# Tuning a minibinder against a DUF3806 domain-containing protein

The target is a DUF3806 domain-containing protein from Actinomycetes: MTDATDDQVFADWLEAMHPRLSRFEDFLLPANVIHEDGTQEPFLRDYSRESLEQLEQFILDRWPTQAAFLEESDTDFIDGATRYIGETLLRAYGGGWHLNDVPTFDSSGRPFVLLDTLDKTPITPFFLLTALLKRRTGRELTRVYDGQALNIAERREQEGPDWQPRRDPVPGITS

The starting minibinder is: MDEKYKIYLRQEIYDYVLLDGIKSPESVTEDFIEKVKEIYKEVLDNPEDYDQESIKELVDEILSQ

In silico complex, binder last:
């Protein structure tokens, strides 16, 4: 067998989640954030809102333009950031990873998360990365994070006080 | 209609909103969220009427007004 199916390629991508996140966290992110006034703080890897803020600022500092980012030859960073952003959202809001395999969509071939909100919000981390580099506000990742918190609260209100978002299992990450 | 195709239509909506930046306000307002929900509802209720180009037209209509 020389070709894998799209389903098998995606399954392999999911199975690699833990080691690819570990590689990203341990080797592709700096140990500390260094501010302009010389103060330092740890670069968080805790899948928090604050870690997304730090990640966005790091990306904006590293790449002056979206074109520079897209020309980056090291696709390990793009893969790791995709996984980290998506896992941060899934851990907070539930849902699961998906892959668009319809060739006529701009999103084809990019993993995305489908969140456990009322409208099943789809978020494609690769396009969040390109958008934040285009807009350069420093607040794009946290804006999405905060907006989905509102959407989850709305679903909880409709479902009742015992409802909690649930995430799909990922090999090596969840049980 | 394939349930996966409906997911991909919704994905296209959100990616178009994110990529084009036309509706990237300084804050995510309730009005913006309600308009995005209106777009999703229209497309999900009528998936046979939509493809990549018609979704972009719908998004432009709703978010630009």
């Amino acid at each position: 067998m020389t070709d894998a199916t799209d389903d098998q390629v995606f399954a392999d991508w999911l199975e690699a989640m833990h080691p690819r996140l570990s590689r990203f966290e341990d080797f592709l992110l700096p140990a500390n954030v260094i501010h302009e006034d010389g103060t330092q703080e740890p670069f968080l890897r805790d899948y928090s809102r604050e870690s997304l803020e730090q990640l966005e600022q790091f990306i904006l500092d590293r790449w002056p333009t979206q074109a520079a980012f897209l020309e980056e030859s090291d696709t390990d960073f793009i893969d790791g950031a995709t996984r980290y952003i998506g896992e941060t959202l899934l851990r907070a809001y539930g849902g699961g990873w998906h892959l668009n395999d319809v060739p006529t969509f701009d999103s084809s071939g990019r993993p995305f998360v489908l969140l456990d909100t009322l409208d099943k919000t789809p978020i494609t981390p690769f396009f969040l990365l390109t958008a934040l580099l285009k807009r350069r506000t420093g607040r794009e990742l946290t804006r999405v994070y905060d907006g989905q918190a509102l959407n989850i609260a709305e679903r909880r209100e409709q479902e009742g006080p015992d409802w909690q978002p649930r995430r799909d299992p990922v090999p090596g990450i969840t049980s | 209609m394939d349930e996966k195709y409906k997911i991909y239509l919704r994905q296209e909506i959100y990616d178009y909103v994110l990529l084009d930046g036309i509706k990237s306000p300084e804050s995510v307002t309730e009005d913006f969220i309600e308009k995005v929900k209106e777009i999703y509802k229209e497309v999900l209720d009528n998936p046979e009427d939509y493809d990549q180009e018609s979704i972009k037209e719908l998004v432009d209509e709703i978010l630009s007004q």

Every structure and every effect on binding described here comes from computational prediction, and none has been measured.

## The binder's first helix and the loop beyond it

Does Y14R leave predicted binding unchanged? No, it falls far below that of the starting design. Y14 sits on the binder's first helix and lays its ring against the target's T121, P122 and I123. With arginine there, the binder cannot be placed reliably on the target, so there are no new contacts to compare. A flat aromatic ring often fits well against proline, and a flexible, charged side chain is probably a poor substitute. The starting design remains the running best.

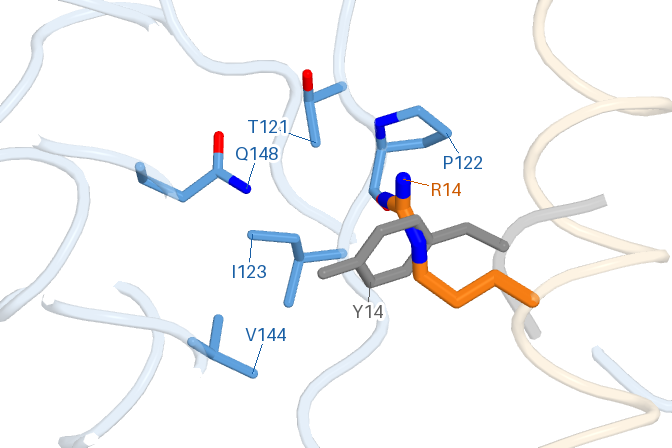
Y14R is shown near the target's T121, P122 and I123, with the old side chain in gray, the new one in orange and target residues in blue. Dashes in these pictures mark polar contacts in a single prediction; the description keeps to bonds found in a majority of the models.

What does P25Y do to the predicted strength of the complex? It weakens it. The binder's P25 lies in the loop after the first helix and only grazes the target's R143, yet the tyrosine candidate has no dependable binding position. So faint a contact hardly explains the loss. Proline restricts the backbone, and it may help hold this loop in a useful shape. P25 stays.

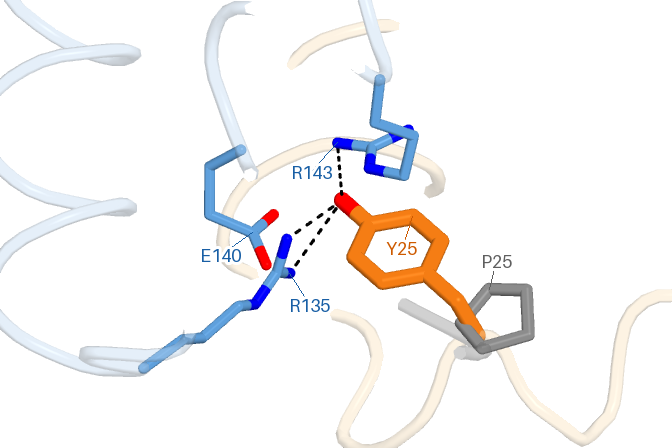
P25Y is shown with the target's R135, E140 and R143.

Is modelled binding up, down or flat after D15Y? It is down. On the first helix, D15 forms hydrogen bonds with the target's S107 and T124 and rests against its F127. Once tyrosine takes its place, the arrangement of the complex becomes uncertain. The likely reading is that this site suits a short polar group and cannot easily house a bulky ring. The mutation is dropped.

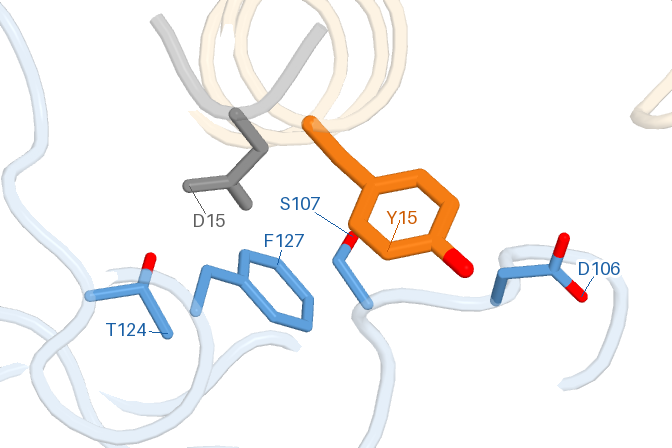
D15Y is shown among the target's D106, S107, T124 and F127.

## The flanks at the target's D106 and R135

Is predicted binding preserved, improved or reduced following K56R? It is improved. K56, on the binder's third helix, forms a salt bridge with the target's D106, and arginine keeps that pairing. Its broad guanidinium group may meet the carboxylate with better geometry than lysine's amine does.

Elsewhere, the binder's Q52 settles against the target's D106, while binder R10 loses contact with target P122 and binder K37 loses its salt bridge to target E154. The K56R candidate becomes the running best.

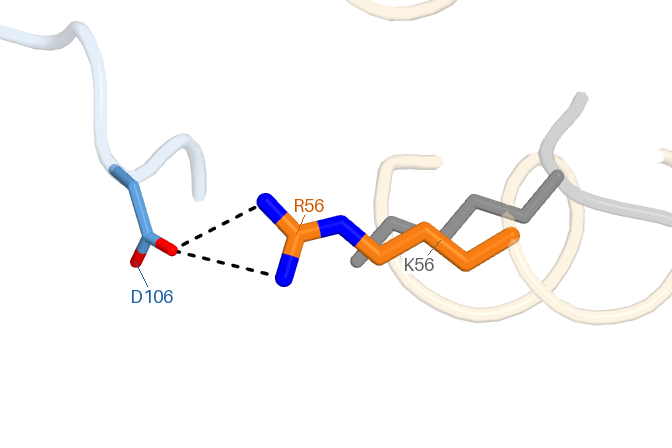
K56R is shown beside the target's D106.

Does the double mutation G21K/I22W leave computed binding where it was? No, binding goes up. Beforehand, G21 at the end of the first helix and I22 in the adjoining loop each just brush the target's R135. Afterward, K21 has no lasting contact with the target, whereas W22 makes a backbone hydrogen bond to R135 and leans on the target's R143. The target's P122 also gains contact with the binder's Y14 and loses it with Q11.

The new contacts make tryptophan a tempting explanation, but lysine also favors a helix more than glycine does, and this candidate cannot separate their effects. Both mutations enter the running best.

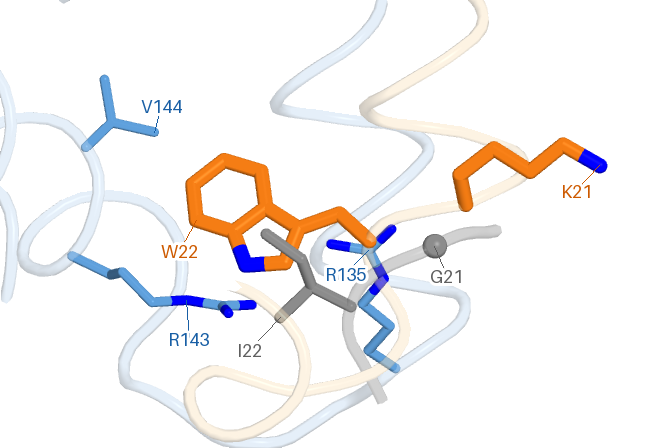
G21K/I22W is shown with the target's R135, R143 and V144.

What is Q52E expected to do to the strength of the complex? It weakens it. From the third helix, Q52 lies against the target's F105 and D106 and forms hydrogen bonds with both the backbone and the side chain of D106. Glutamate stays against the same residues, but it loses those bonds and brings a negative charge close to the aspartate.

The two side chains have nearly the same shape, so the loss probably reflects charge repulsion and the missing amide donor. Added contacts along the first helix do not make up for it, and Q52 is retained.

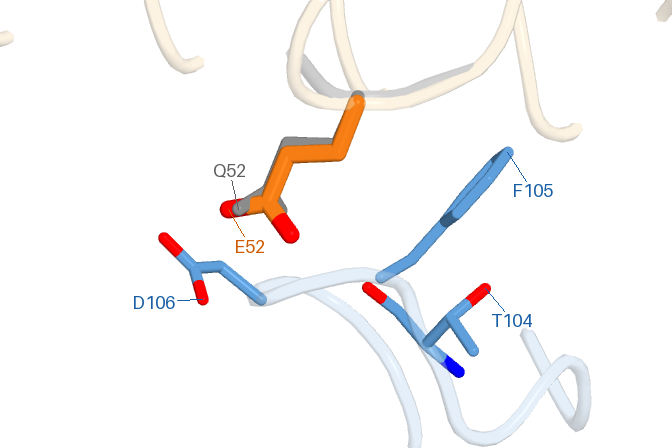
Q52E is shown next to the target's T104, F105 and D106.

## The target's F112 surface and the binder's second helix

Does Q11Y send predicted binding up or down, or leave it flat? It sends it sharply down. Q11, in the middle of the first helix, forms hydrogen bonds with the target's N100, S107 and T124 while resting on its F112. The tyrosine candidate yields no trustworthy placement. Glutamine's amide can both donate and accept hydrogen bonds within a small space, and a large, rigid ring probably cannot reach the same partners without crowding them. The running best keeps Q11.

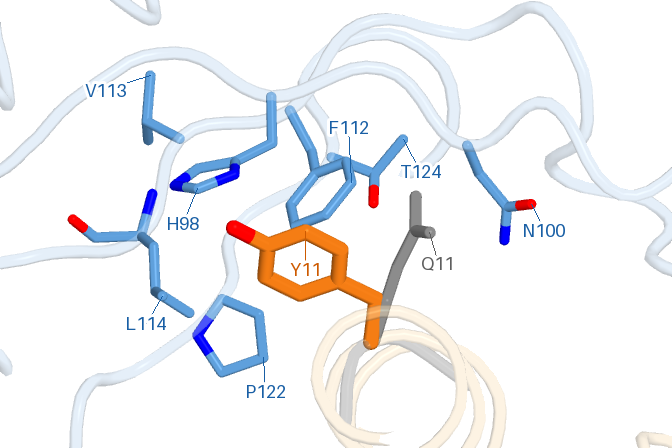
Q11Y is laid onto the earlier design's pose, among target residues including N100, F112, P122 and T124.

Does K37G preserve, improve or reduce modelled binding? It reduces it. In the running best, K37 on the second helix has no persistent contact with the target, and glycine has none either. The hydrogen bond between binder Q11 and target S107 disappears, but the contacts at position 37 itself do not explain the result. Glycine tends to destabilize helices, so a less steady binder fold is one possibility. K37 stays.

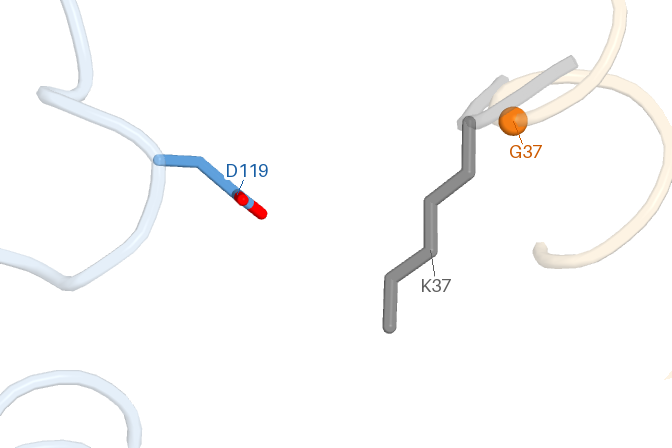
K37G is shown with the target's D119.

Is predicted binding the same after Y8Q? No, it goes down. Y8, on the first helix, makes a hydrogen bond to the backbone of the target's L99 and nestles among its L99, N100, V102 and F112. Glutamine still touches N100 and V102 and finds a hydrogen bond to the target's D101, but it gives up L99 and F112. The bond from binder Q11 to target S107 is lost here too.

This partly hydrophobic site seems to reward tyrosine's combination of a broad ring and a polar tip. The mutation is set aside.

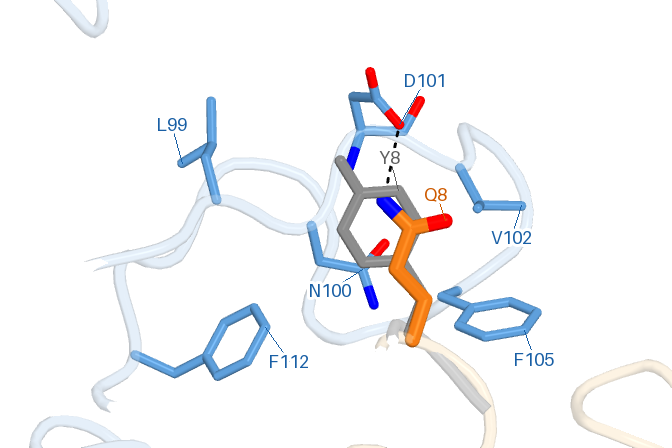
Y8Q is shown with the target's L99, N100, D101, V102, F105 and F112.

How does Y40N affect the computed strength of the complex? It strengthens it. Y40, on the second helix, has only glancing contact with the target's P122, and the smaller asparagine makes no consistent contact at all. The gains appear on the first helix: R10 again meets the target's P122, Y14 forms a hydrogen bond with its D119, and L19 makes a backbone hydrogen bond to its R135. Y14 also lets go of the target's I123.

Removing a bulky ring that does little at the interface may let the first helix seat itself better. Y40N joins K56R and G21K/I22W in the running best.

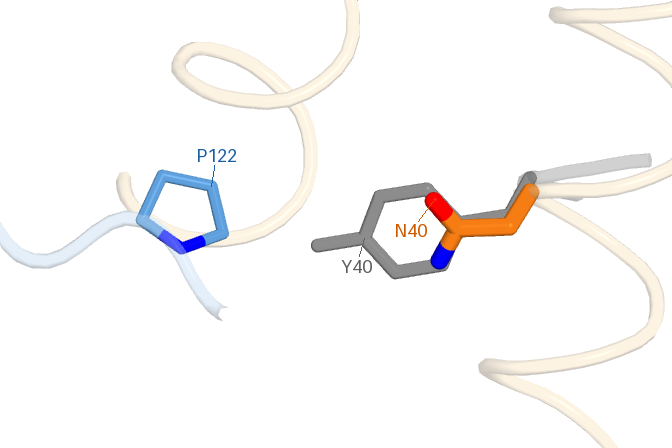
Y40N is shown near the target's P122.

## Along the first helix, from the target's F105 to its R135

Is binding expected to go up, go down or stay flat with E12Q? It goes down. The binder's E12 rests against the target's F105, and glutamine does the same, so the contacts offer no explanation. Since the mutation removes a charge while keeping the shape, the glutamate might matter for electrostatics within the binder or over a longer range. E12 is kept.

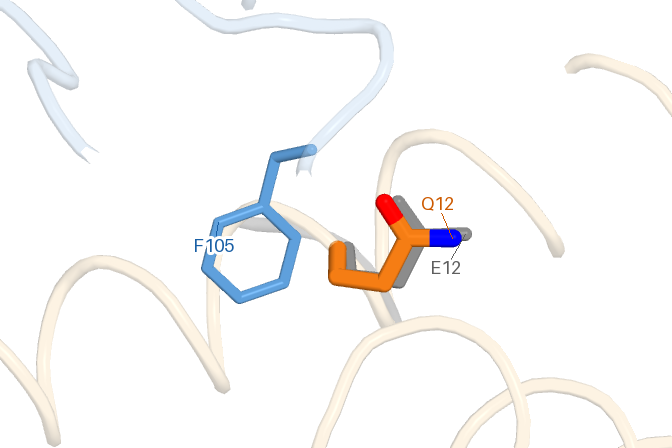
E12Q is shown beside the target's F105.

Following L18V/W22R, is predicted binding preserved, improved or reduced? It is reduced. L18, late in the first helix, sits against the target's F127 and L128, while W22 in the loop covers its R143 and V144. Valine and arginine keep the backbone hydrogen bonds to the target's R135 but lose all of that packing, and the binder's L19 loses its own backbone bond to R135.

Valine may be too short to reach the hydrophobic patch, and arginine may be unwelcome among the target's arginines. Either or both could be responsible, and neither is carried forward.

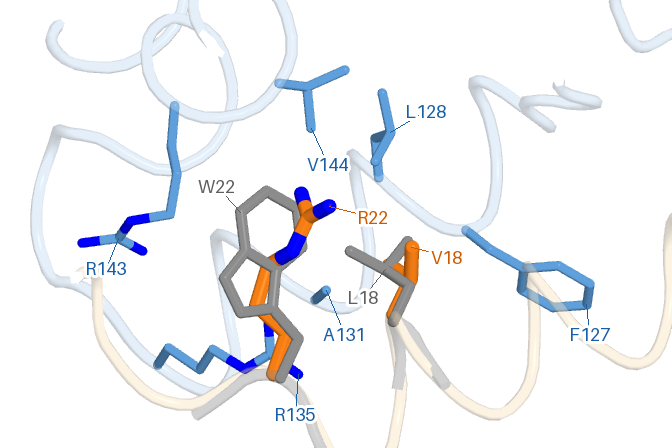
L18V/W22R is shown with the target's F127, L128, A131, R135, R143 and V144.

Does W22I, which restores the starting residue, leave modelled binding unchanged? No, binding rises. Isoleucine gives up tryptophan's contacts with the target's R143 and V144, including a backbone hydrogen bond to R143. It keeps the backbone bond to the target's R135 and now lies against that residue as well. Binder L18 reaches target A131, and binder P25 meets target T137 and R139, although binder L19 loses its bond to R135.

The smaller side chain may allow the loop to fit more closely. This also cautions against crediting tryptophan for the gain from G21K/I22W: lysine may have been responsible, or the preference at position 22 may have shifted with Y40N. The running best now has I22 and retains K21.

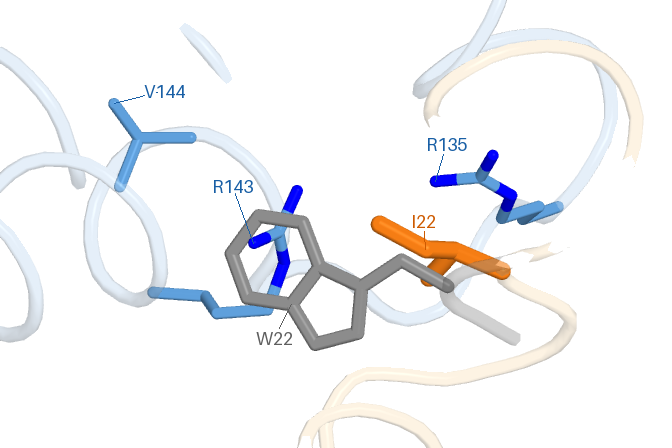
W22I is shown near the target's R135, R143 and V144.

## The patch around the target's F127

What does L18Y do to the predicted strength of the complex? Nothing notable. Leucine contacts the target's F127, L128 and A131. Tyrosine keeps L128, A131 and the backbone hydrogen bond to the target's R135, trades F127 for V144, and adds a hydrogen bond to the target's E140. Meanwhile, the binder's loop loses some of its fit, with I22 no longer resting on R135 and P25 leaving the target's T137 and R139. Gains and losses appear to cancel, and the running best keeps L18.

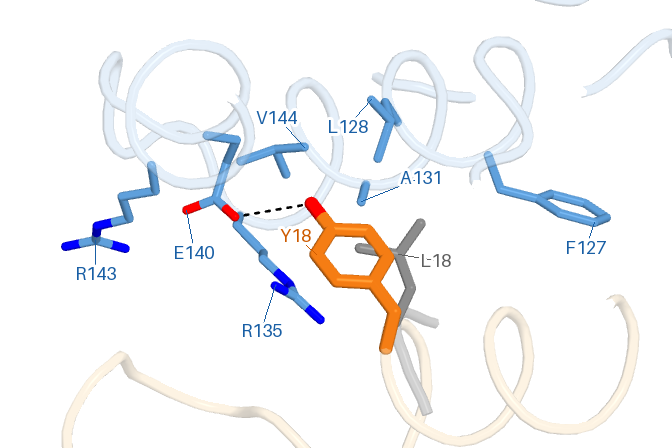
L18Y is shown among target residues including F127, L128, A131, R135, E140 and V144.

Is computed binding up, down or flat after D15E? It is down. In the running best, D15 forms a hydrogen bond with the target's T124 and touches its F127. Glutamate keeps both, presses against T124 and adds a hydrogen bond to the target's S107, so the contacts alone would not suggest a loss. The longer side chain may need a strained conformation or give up more freedom on binding, which would agree with the poor showing of the larger tyrosine here. D15 stays.

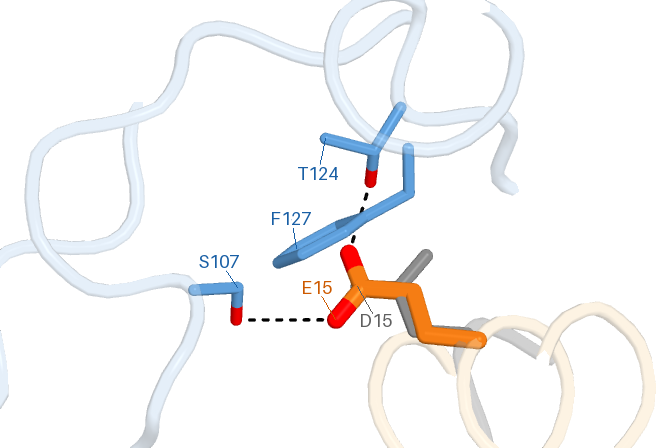
D15E is shown with the target's S107, T124 and F127.

Does D15N preserve, improve or reduce predicted binding? It roughly preserves it. Like aspartate, asparagine forms a hydrogen bond with the target's T124 and rests on its F127, and it also bonds to the target's S107. Taken with D15Y and D15E, this suggests that a short polar side chain matters more here than a negative charge. With no clear gain, the running best is unchanged.

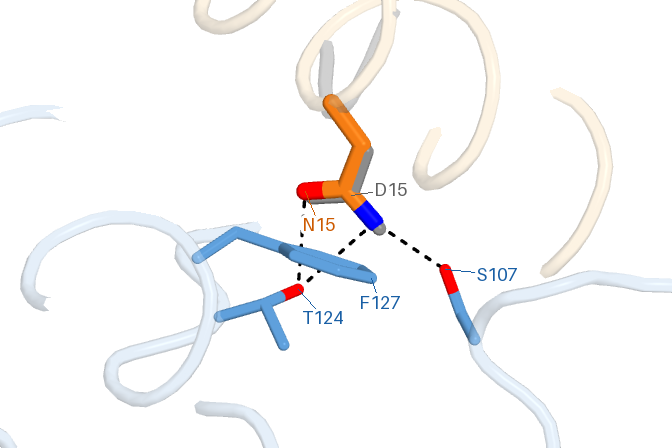
D15N is shown with the target's S107, T124 and F127.

## The interface as a whole

The best design overall carries G21K/Y40N/K56R and is predicted to bind far better than the starting design, with a confidently modelled interface. Its sequence is: MDEKYKIYLRQEIYDYVLLDKIKSPESVTEDFIEKVKEINKEVLDNPEDYDQESIRELVDEILSQ

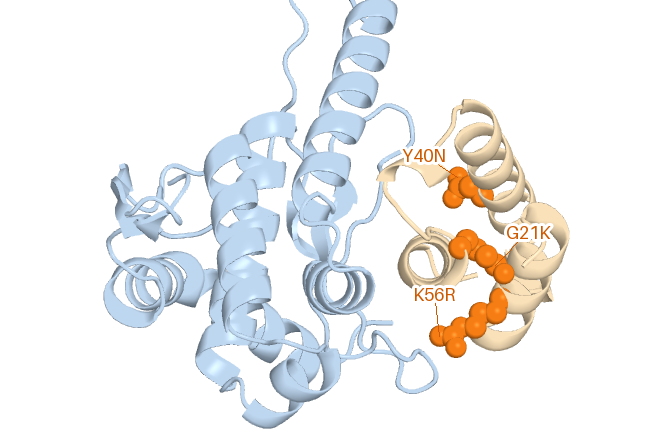
The final complex is shown with the target in pale blue, the binder in pale orange and the side chains changed by G21K/Y40N/K56R as orange spheres.

The predictions favor a binder whose first helix carries most of the interface. They favor tyrosine at position 8, against the target's L99 and F112, and at position 14, against its T121 and P122. Alongside these, glutamine at 11 bonds to the target's N100, S107 and T124, and a short aspartate or asparagine suits position 15. Glutamate is preferred to glutamine at 12, while either leucine or tyrosine at 18 can cover the target's L128 and A131.

On the flanks, the predictions favor a neutral amide at binder position 52 and arginine at 56, both facing the target's D106, and a loop with isoleucine at 22 and proline at 25. Asparagine does better than tyrosine at 40, apparently indirectly, and lysine at 21 is retained without having been tested alone.

They disfavor bulky rings at binder positions 11, 15 and 25, a longer acid at 15, and the loss of the rings at 8 and 14. They also argue against an acid at 52, glycine at 37 in the second helix, and valine at 18 combined with arginine at 22.